The target is the lysozyme inhibitor LprI-like N-terminal domain-containing protein from Xanthomonadaceae.

Target sequence: MSRSLPLAARVTAALLAMAGCTHAQDARDAAPPGSAVHTQYVVNDEWAAAQTALAEAHERLLATLDGNADRPSRLARAVRWQQERWFAYREADCTLIGMLSGAGGDWPAVHGMTCQLEHARQRIDALDASSSCLSALPPGGPMFKRRACLGGLVDEDDQGH

Starting minibinder sequence: MEEMYSKLFEAYVESKAAKDEELFKKKAEEILKEFPAKNESEYLLQIQGASFYRMNAKISLGN

Computed backbone of the complex, before any changes:
Amino acid sequence: MSRSLPLAARVTAALLAMAGCTHAQDARDAAPPGSAVHTQYVVNDEWAAAQTALAEAHERLLATLDGNADRPSRLARAVRWQQERWFAYREADCTLIGMLSGAGGDWPAVHGMTCQLEHARQRIDALDASSSCLSALPPGGPMFKRRACLGGLVDEDDQGH
Amino acid sequence: MEEMYSKLFEAYVESKAAKDEELFKKKAEEILKEFPAKNESEYLLQIQGASFYRMNAKISLGN
């Protein structure tokens, strides 16, 4: 009953051209559950959240490696470099998986998105395991133990290519 | 970051419905300008998002 909405809300309603967001929600609600279109919306939400968690896990690891140092160590720079190449690998792998799925319609895109999500979850776990391992080490301990904590970031190449 | 990905996904859906890959490219460029990266991690997420949705649009259009 109260019209406490700001004037901008009324202008937004008059600007149905902002229907970009409205169109996405309408398409989501109109798509049958179990369809490729609906599945894309569901997987995309999960994928977007996983991307944010990836960035957070990666930054936690870098902070754990260097603390508040103004200049990253050689090890931290190598971790940054590997993360960049890991992104490129994930994209290539999941694009190929989607293209080779043999599915019709939008299902190849769904398979590619699902593949990326699975990769992201595994990588988050590896990044967090490395951070936890480093955090458990005594201060001033030997460098080889710190390097061993990062072993999980390099073992994935043996996982059934 | 979720808002940027939501907009990129919508652009992908719209370009697929219009069967127009160039539409995605134009919309993605404008969306990325709305969400300037504040650090390298965010920059990588921008590049990954734009590249991933662009490739899925191409897959869906049968190119």
């Amino acid at each position: 009953m109260s019209r406490s909405l700001p004037l901008a809300a009324r202008v937004t309603a008059a600007l149905l051209a902002m229907a970009g967001c409205t169109h996405a929600q309408d398409a989501r609600d109109a798509a049958p559950p179990g369809s490729a279109v609906h599945t894309q919306y569901v997987v995309n939400d999960e994928w977007a959240a996983a991307q944010t968690a990836l960035a957070e896990a990666h930054e936690r690891l870098l902070a754990t490696l260097d603390g508040n140092a103004d200049r990253p160590s050689r090890l931290a720079r190598a971790v940054r470099w590997q993360q960049e190449r890991w992104f490129a690998y994930r994209e290539a792998d999941c694009t190929l998986i989607g293209m080779l799925s043999g599915a019709g319609g939008d299902w190849p895109a769904v398979h590619g998105m699902t593949c990326q999500l699975e990769h992201a979850r595994q990588r988050i776990d590896a990044l967090d395991a490395s951070s936890s391992c480093l955090s458990a080490l005594p201060p001033g301990g030997p460098m080889f133990k710190r390097r061993a904590c990062l072993g999980g970031l390099v073992d994935e190449d043996d996982q059934g290519h | 970051m979720e808002e940027m990905y939501s907009k990129l996904f919508e652009a992908y859906v719209e370009s697929k419905a219009a069967k127009d890959e160039e539409l995605f490219k134009k919309k993605a460029e404008e969306i990325l300008k709305e969400f300037p990266a504040k650090n390298e991690s965010e920059y990588l997420l921008q590049i990954q998002g734009a590249s991933f949705y662009r490739m899925n649009a191409k897959i869906s259009l049968g190119n």

Every structure and binding outcome here comes from a computer prediction, and none has been measured.

The first design makes the mutation N56→S in the binder's third helix, and its predicted effect is positive. Asparagine rests against the target's A109, whereas serine only grazes A109 and M113. The shorter side chain may let the helices settle together, since the binder's Y12 now reaches M113, although its F9 loses the target's Q40. This design becomes the incumbent, on which further mutations are made.

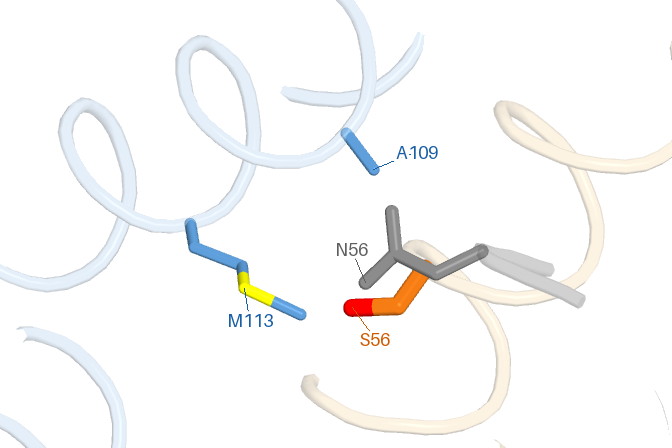
N56→S beside the target's A109 and M113, with the old side chain gray, the new one orange and target residues blue. Throughout, dashed lines are the polar contacts of just the one model drawn; only those that persist from model to model count as bonds in the text.

Y12→I, in the binder's first helix, ranks worse. Tyrosine hydrogen-bonds to the target's Q40 and lies against Q40 and M113. Isoleucine, shorter and without a hydroxyl, keeps no steady hold on the target. The incumbent retains tyrosine.

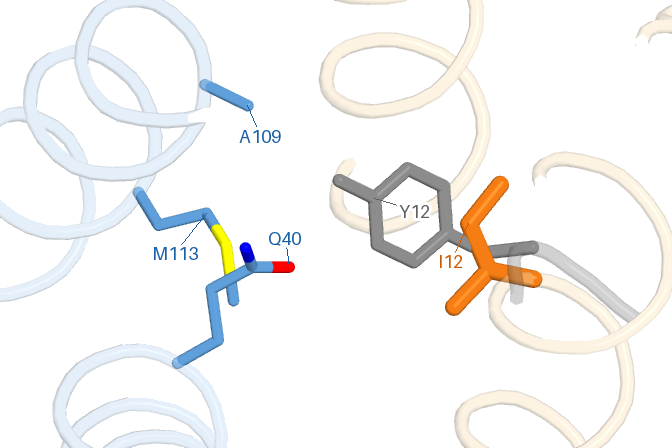
Y12→I near the target's Q40, A109 and M113.

The calculation disfavors S56→Y. The ring makes fuller contact with the target's A109 and M113 than serine does, so more contact is not automatically an advantage. This spot seems to suit a small side chain, and serine stays.

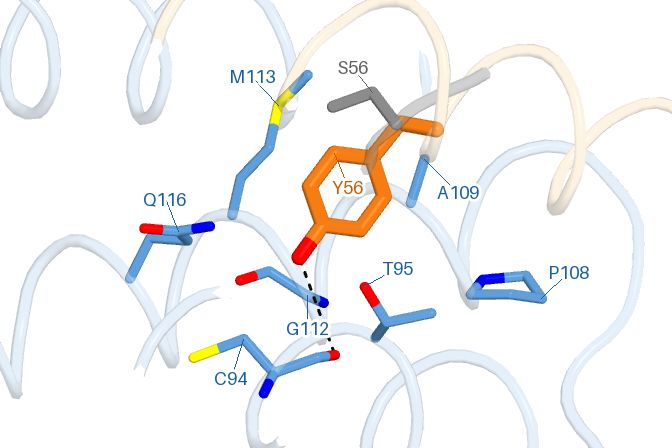
S56→Y among target residues including P108, A109 and M113.

For K16→E in the first helix, the predicted effect is negative. Lysine forms a salt bridge with the target's D106, while glutamate puts a negative charge beside that acid. Trading attraction for repulsion is the likely cost, and the mutation is dropped.

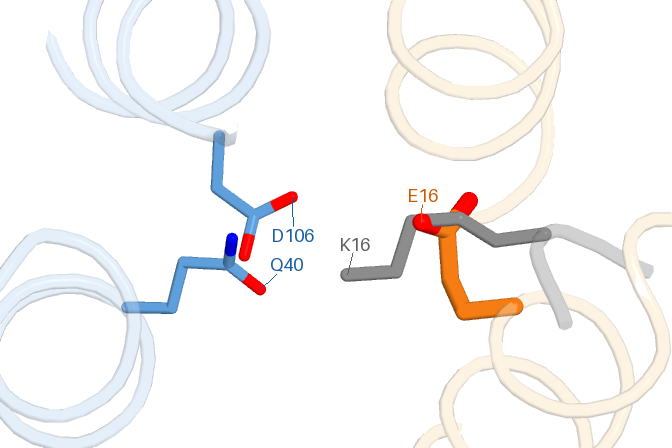
K16→E near the target's Q40 and D106.

Y12→W together with the third-helix mutation K58→R ranks worse. Tryptophan only brushes the target's Q40, A109 and M113, without tyrosine's hydrogen bond. Arginine reaches the target's T95, where lysine had no steady partner. The lost bond is a plausible cause, but the two effects cannot be separated, and neither mutation is kept.

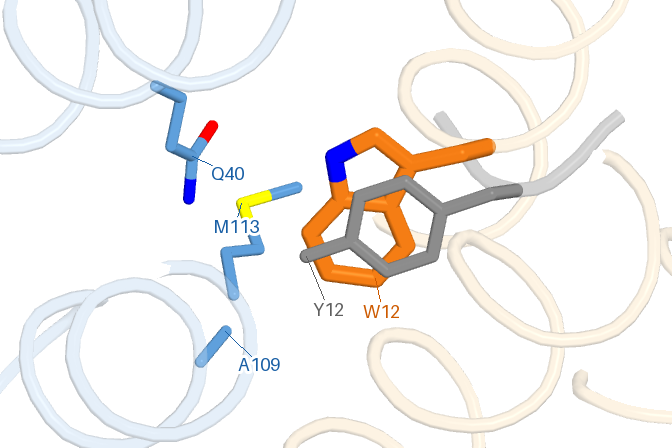
Y12→W near the target's Q40, A109 and M113.

Y53→F, in the third helix, is disfavored by the calculation. Removing the hydroxyl removes a hydrogen bond to the target's N44, and the ring now lies against W47 and M113 instead of N44 and W47. The binder shifts, and its I59 loses the target's T95 and A109. The hydroxyl probably helps fix the binder's position, and the incumbent keeps it.

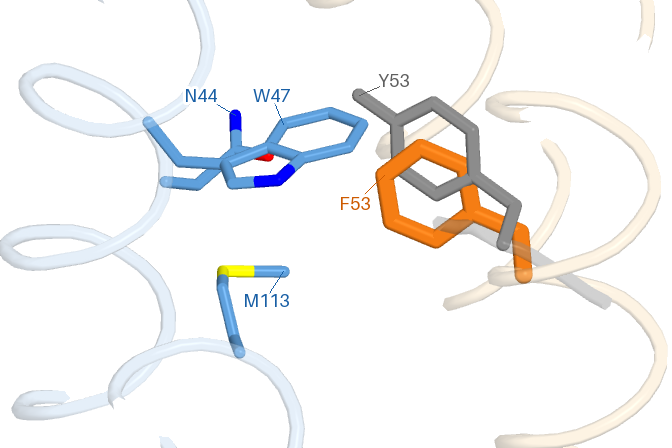
Y53→F with the target's N44, W47 and M113.

With G49→M in the same helix, the design ranks worse. Glycine scarcely meets the target's W47. Methionine presses against it, but the binder's Y5 loses its own contact with that ring. The new side chain may simply displace a useful partner, so glycine remains.

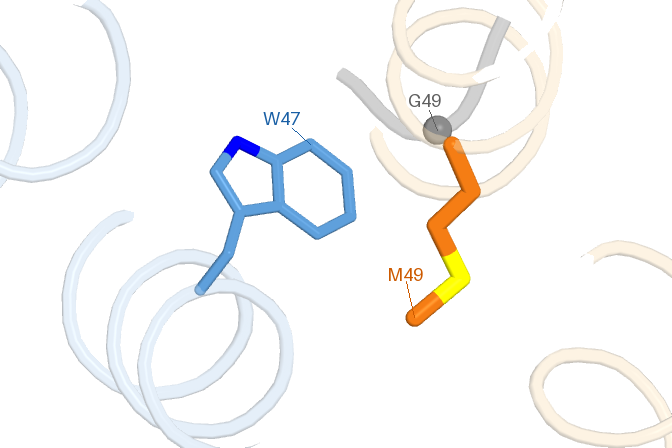
G49→M beside the target's W47.

The predicted effect of S51→H, also in the third helix, is negative. Both side chains make only glancing contact with the target's E91. Elsewhere, the binder's S41 gains a hydrogen bond to the target's H58, while the binder's Y12 and K16 lose packing against the target's M113 and D106. These mixed changes give no clear explanation, and serine is retained.

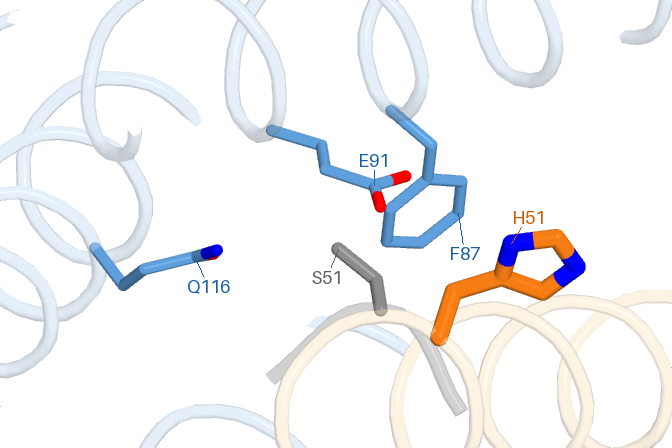
S51→H near the target's F87, E91 and Q116.

Q48→L, midway along the third helix, ranks far worse. Glutamine lies against the target's F87, so a hydrophobic replacement might seem reasonable, yet with leucine the prediction finds no reliable placement for the binder. There are no new contacts to interpret, though the site may need a polar group. The incumbent is unchanged.

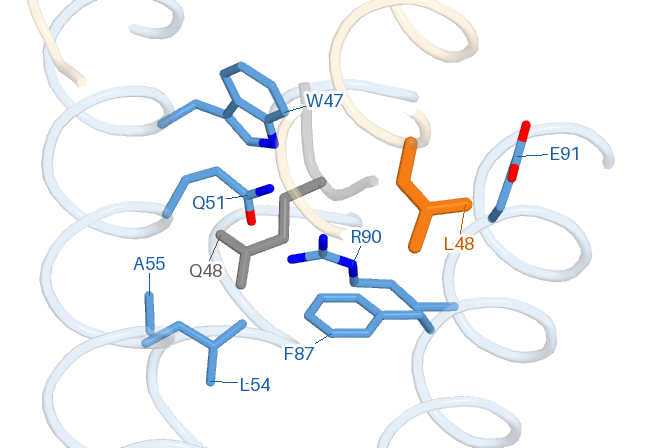
Q48→L with target residues including Q51, F87, R90 and E91.

The calculation favors L45→T, one helical turn earlier. Leucine touches the target's Q51 and A55, and threonine touches both as well as F87. The binder shifts, bringing its N39 against the target's E59 and its S41 into a hydrogen bond with H58, while a few contacts around the target's D106, A109 and M113 fall away. A smaller residue may seat this end of the helix more comfortably. This is the new incumbent.

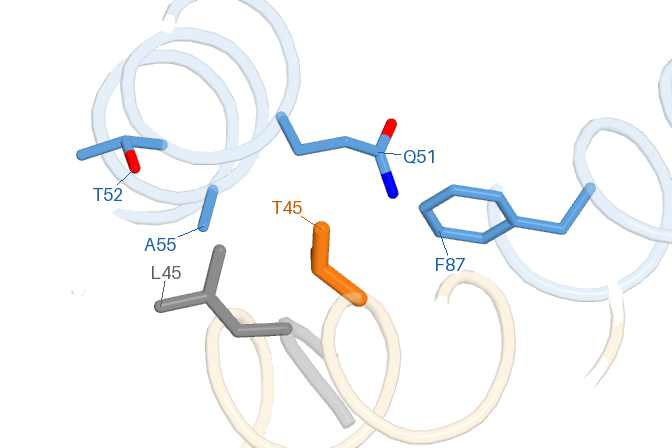
L45→T with the target's Q51, T52, A55 and F87.

Y5→F, in the first helix, leaves the ranking essentially unchanged. Either ring lies against the target's W47, A48 and Q51, although the binder's position shifts. The ring therefore seems to matter more than the hydroxyl here, unlike at binder position 53. The incumbent keeps tyrosine.

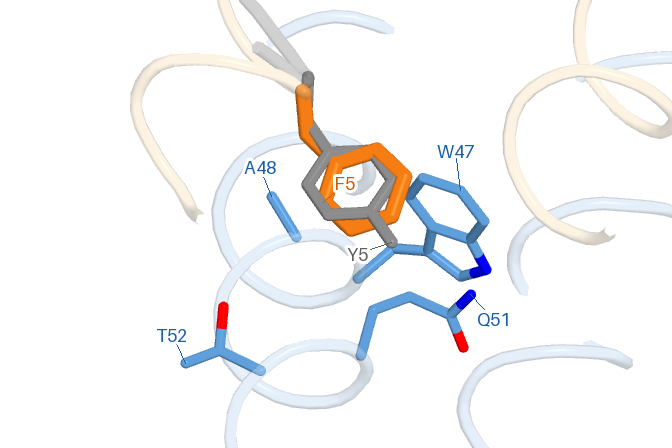
Y5→F with the target's W47, A48, Q51 and T52.

Combining F52→A in the third helix with N63→Q at the binder's C-terminus has a positive predicted effect. Phenylalanine spans the target's W47, G112, M113 and Q116, while alanine reaches only W47 and M113. Neither residue at position 63 holds a steady contact in this comparison, and the binder's I59 regains the target's A109. Relief of crowding is plausible, but this design alone cannot assign the credit. Both mutations enter the incumbent.

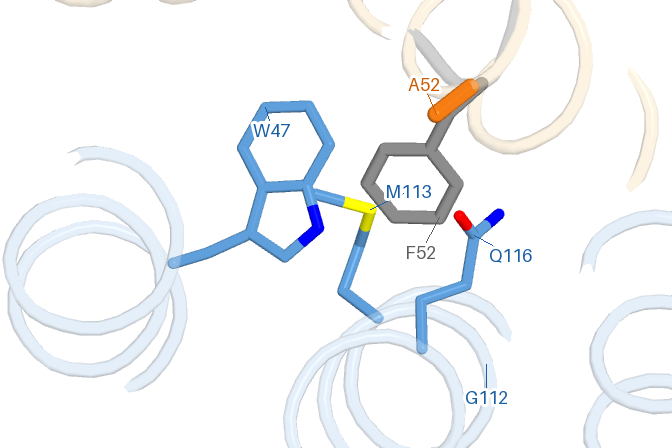
F52→A near the target's W47, G112, M113 and Q116.

Y12→R ranks worse. Arginine forms a salt bridge with the target's D106, but tyrosine's hydrogen bond to the target's Q40 disappears, as does one from the binder's K16. Isoleucine, tryptophan and arginine all give up the bond from position 12, which suggests that it is worth more than the contacts offered in exchange. Tyrosine stays.

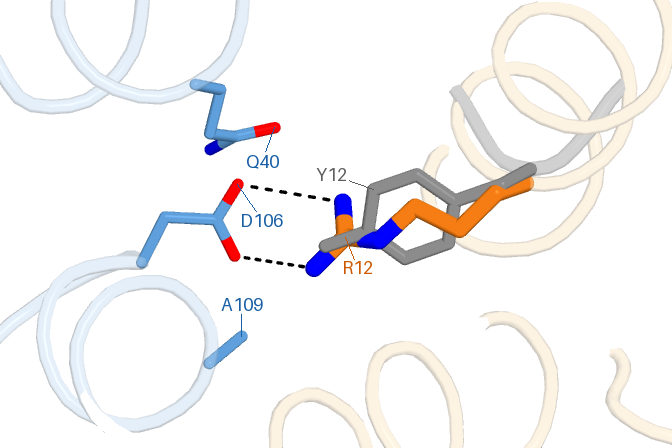
Y12→R near the target's Q40, D106 and A109.

The predicted effect of T45→S is neutral. Serine loses threonine's contacts with the target's A55 and F87, but stays against Q51 and makes a hydrogen bond with it that involves the backbone. These changes may offset each other. Either small hydroxyl-bearing residue appears suitable, and threonine is retained.

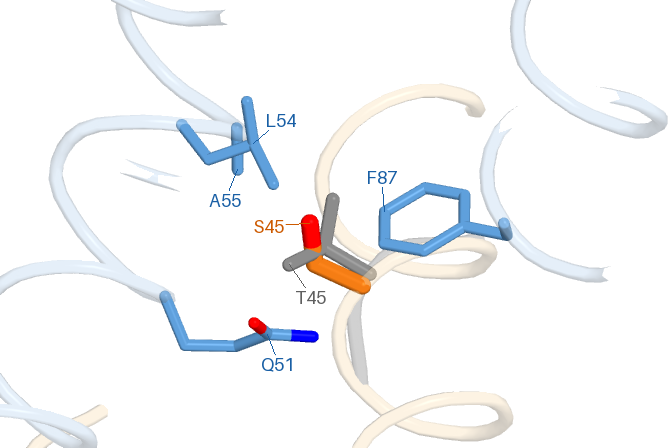
T45→S with the target's Q51, L54, A55 and F87.

Q48→N is favored by the calculation. Asparagine meets the target's F87 just as glutamine does, so the contacts do not explain the gain. Taken with the leucine result, it suggests that a compact polar amide fits this site. The design becomes the incumbent.

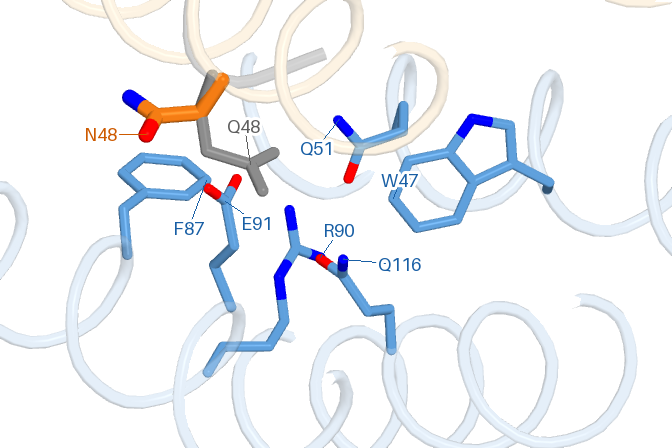
Q48→N among target residues including Q51, F87, R90 and E91.

A52→F ranks worse. Alanine sits against the target's W47, whereas the restored ring contacts G112, M113 and Q116 instead. Because the binder's Q63 stays in place, this design isolates position 52 and supports the idea that shrinking it helped in the earlier pair. Alanine is kept.

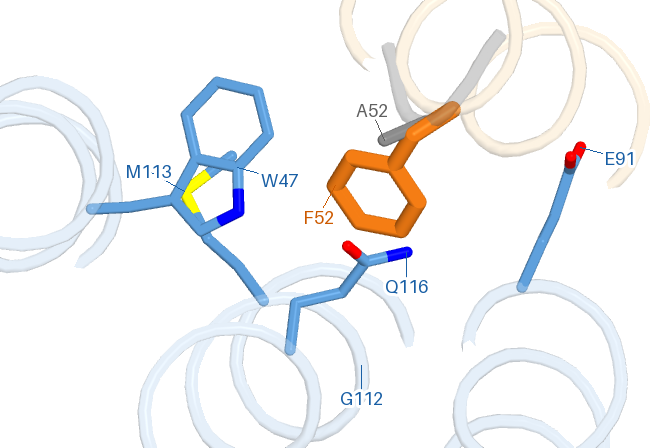
A52→F with target residues including W47, G112, M113 and Q116.

The best design overall carries L45→T, Q48→N, F52→A, N56→S and N63→Q. It ranks far better than the starting binder, and its interface is predicted with confidence.

Final sequence: MEEMYSKLFEAYVESKAAKDEELFKKKAEEILKEFPAKNESEYLTQINGASAYRMSAKISLGQ

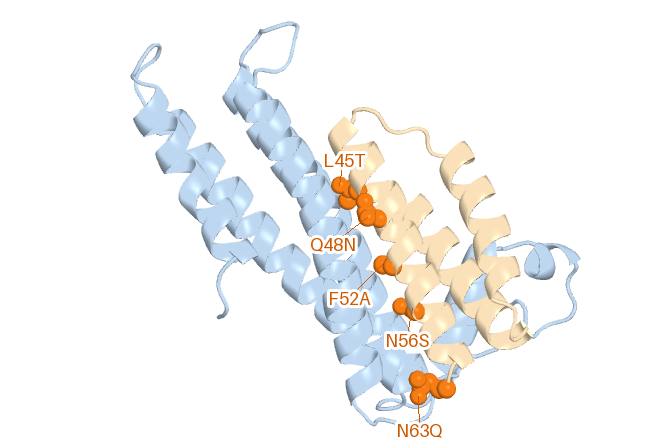
The final complex, with the target pale blue, the binder pale orange and the side chains that differ from the start as orange spheres.

Against this target, the predictions favor a third helix with compact side chains along its contact face. That means threonine or serine at binder position 45 near the target's Q51, asparagine at 48 against F87, alanine at 52 against W47, and serine at 56 near A109 and M113. Glycine at 49 and serine at 51 also fare better than the larger residues tried.

Around these, the predictions favor keeping specific polar pairs: the binder's Y53 with the target's N44, Y12 with the target's Q40, and K16 with the target's D106. Binder position 5 accepts either tyrosine or phenylalanine against the target's W47, A48 and Q51. The binder's F9, L44, M55 and I59 add nonpolar contact, while its E40 pairs with the target's R80 and its S41 with H58 and E59, though none of these positions has been varied.

The calculation disfavors a negative charge beside the target's D106, replacing the binder's tyrosines at 12 or 53, bulky rings at 52 or 56, and above all leucine at 48. Close fit and well-placed polar groups appear to count for more here than added hydrophobic bulk.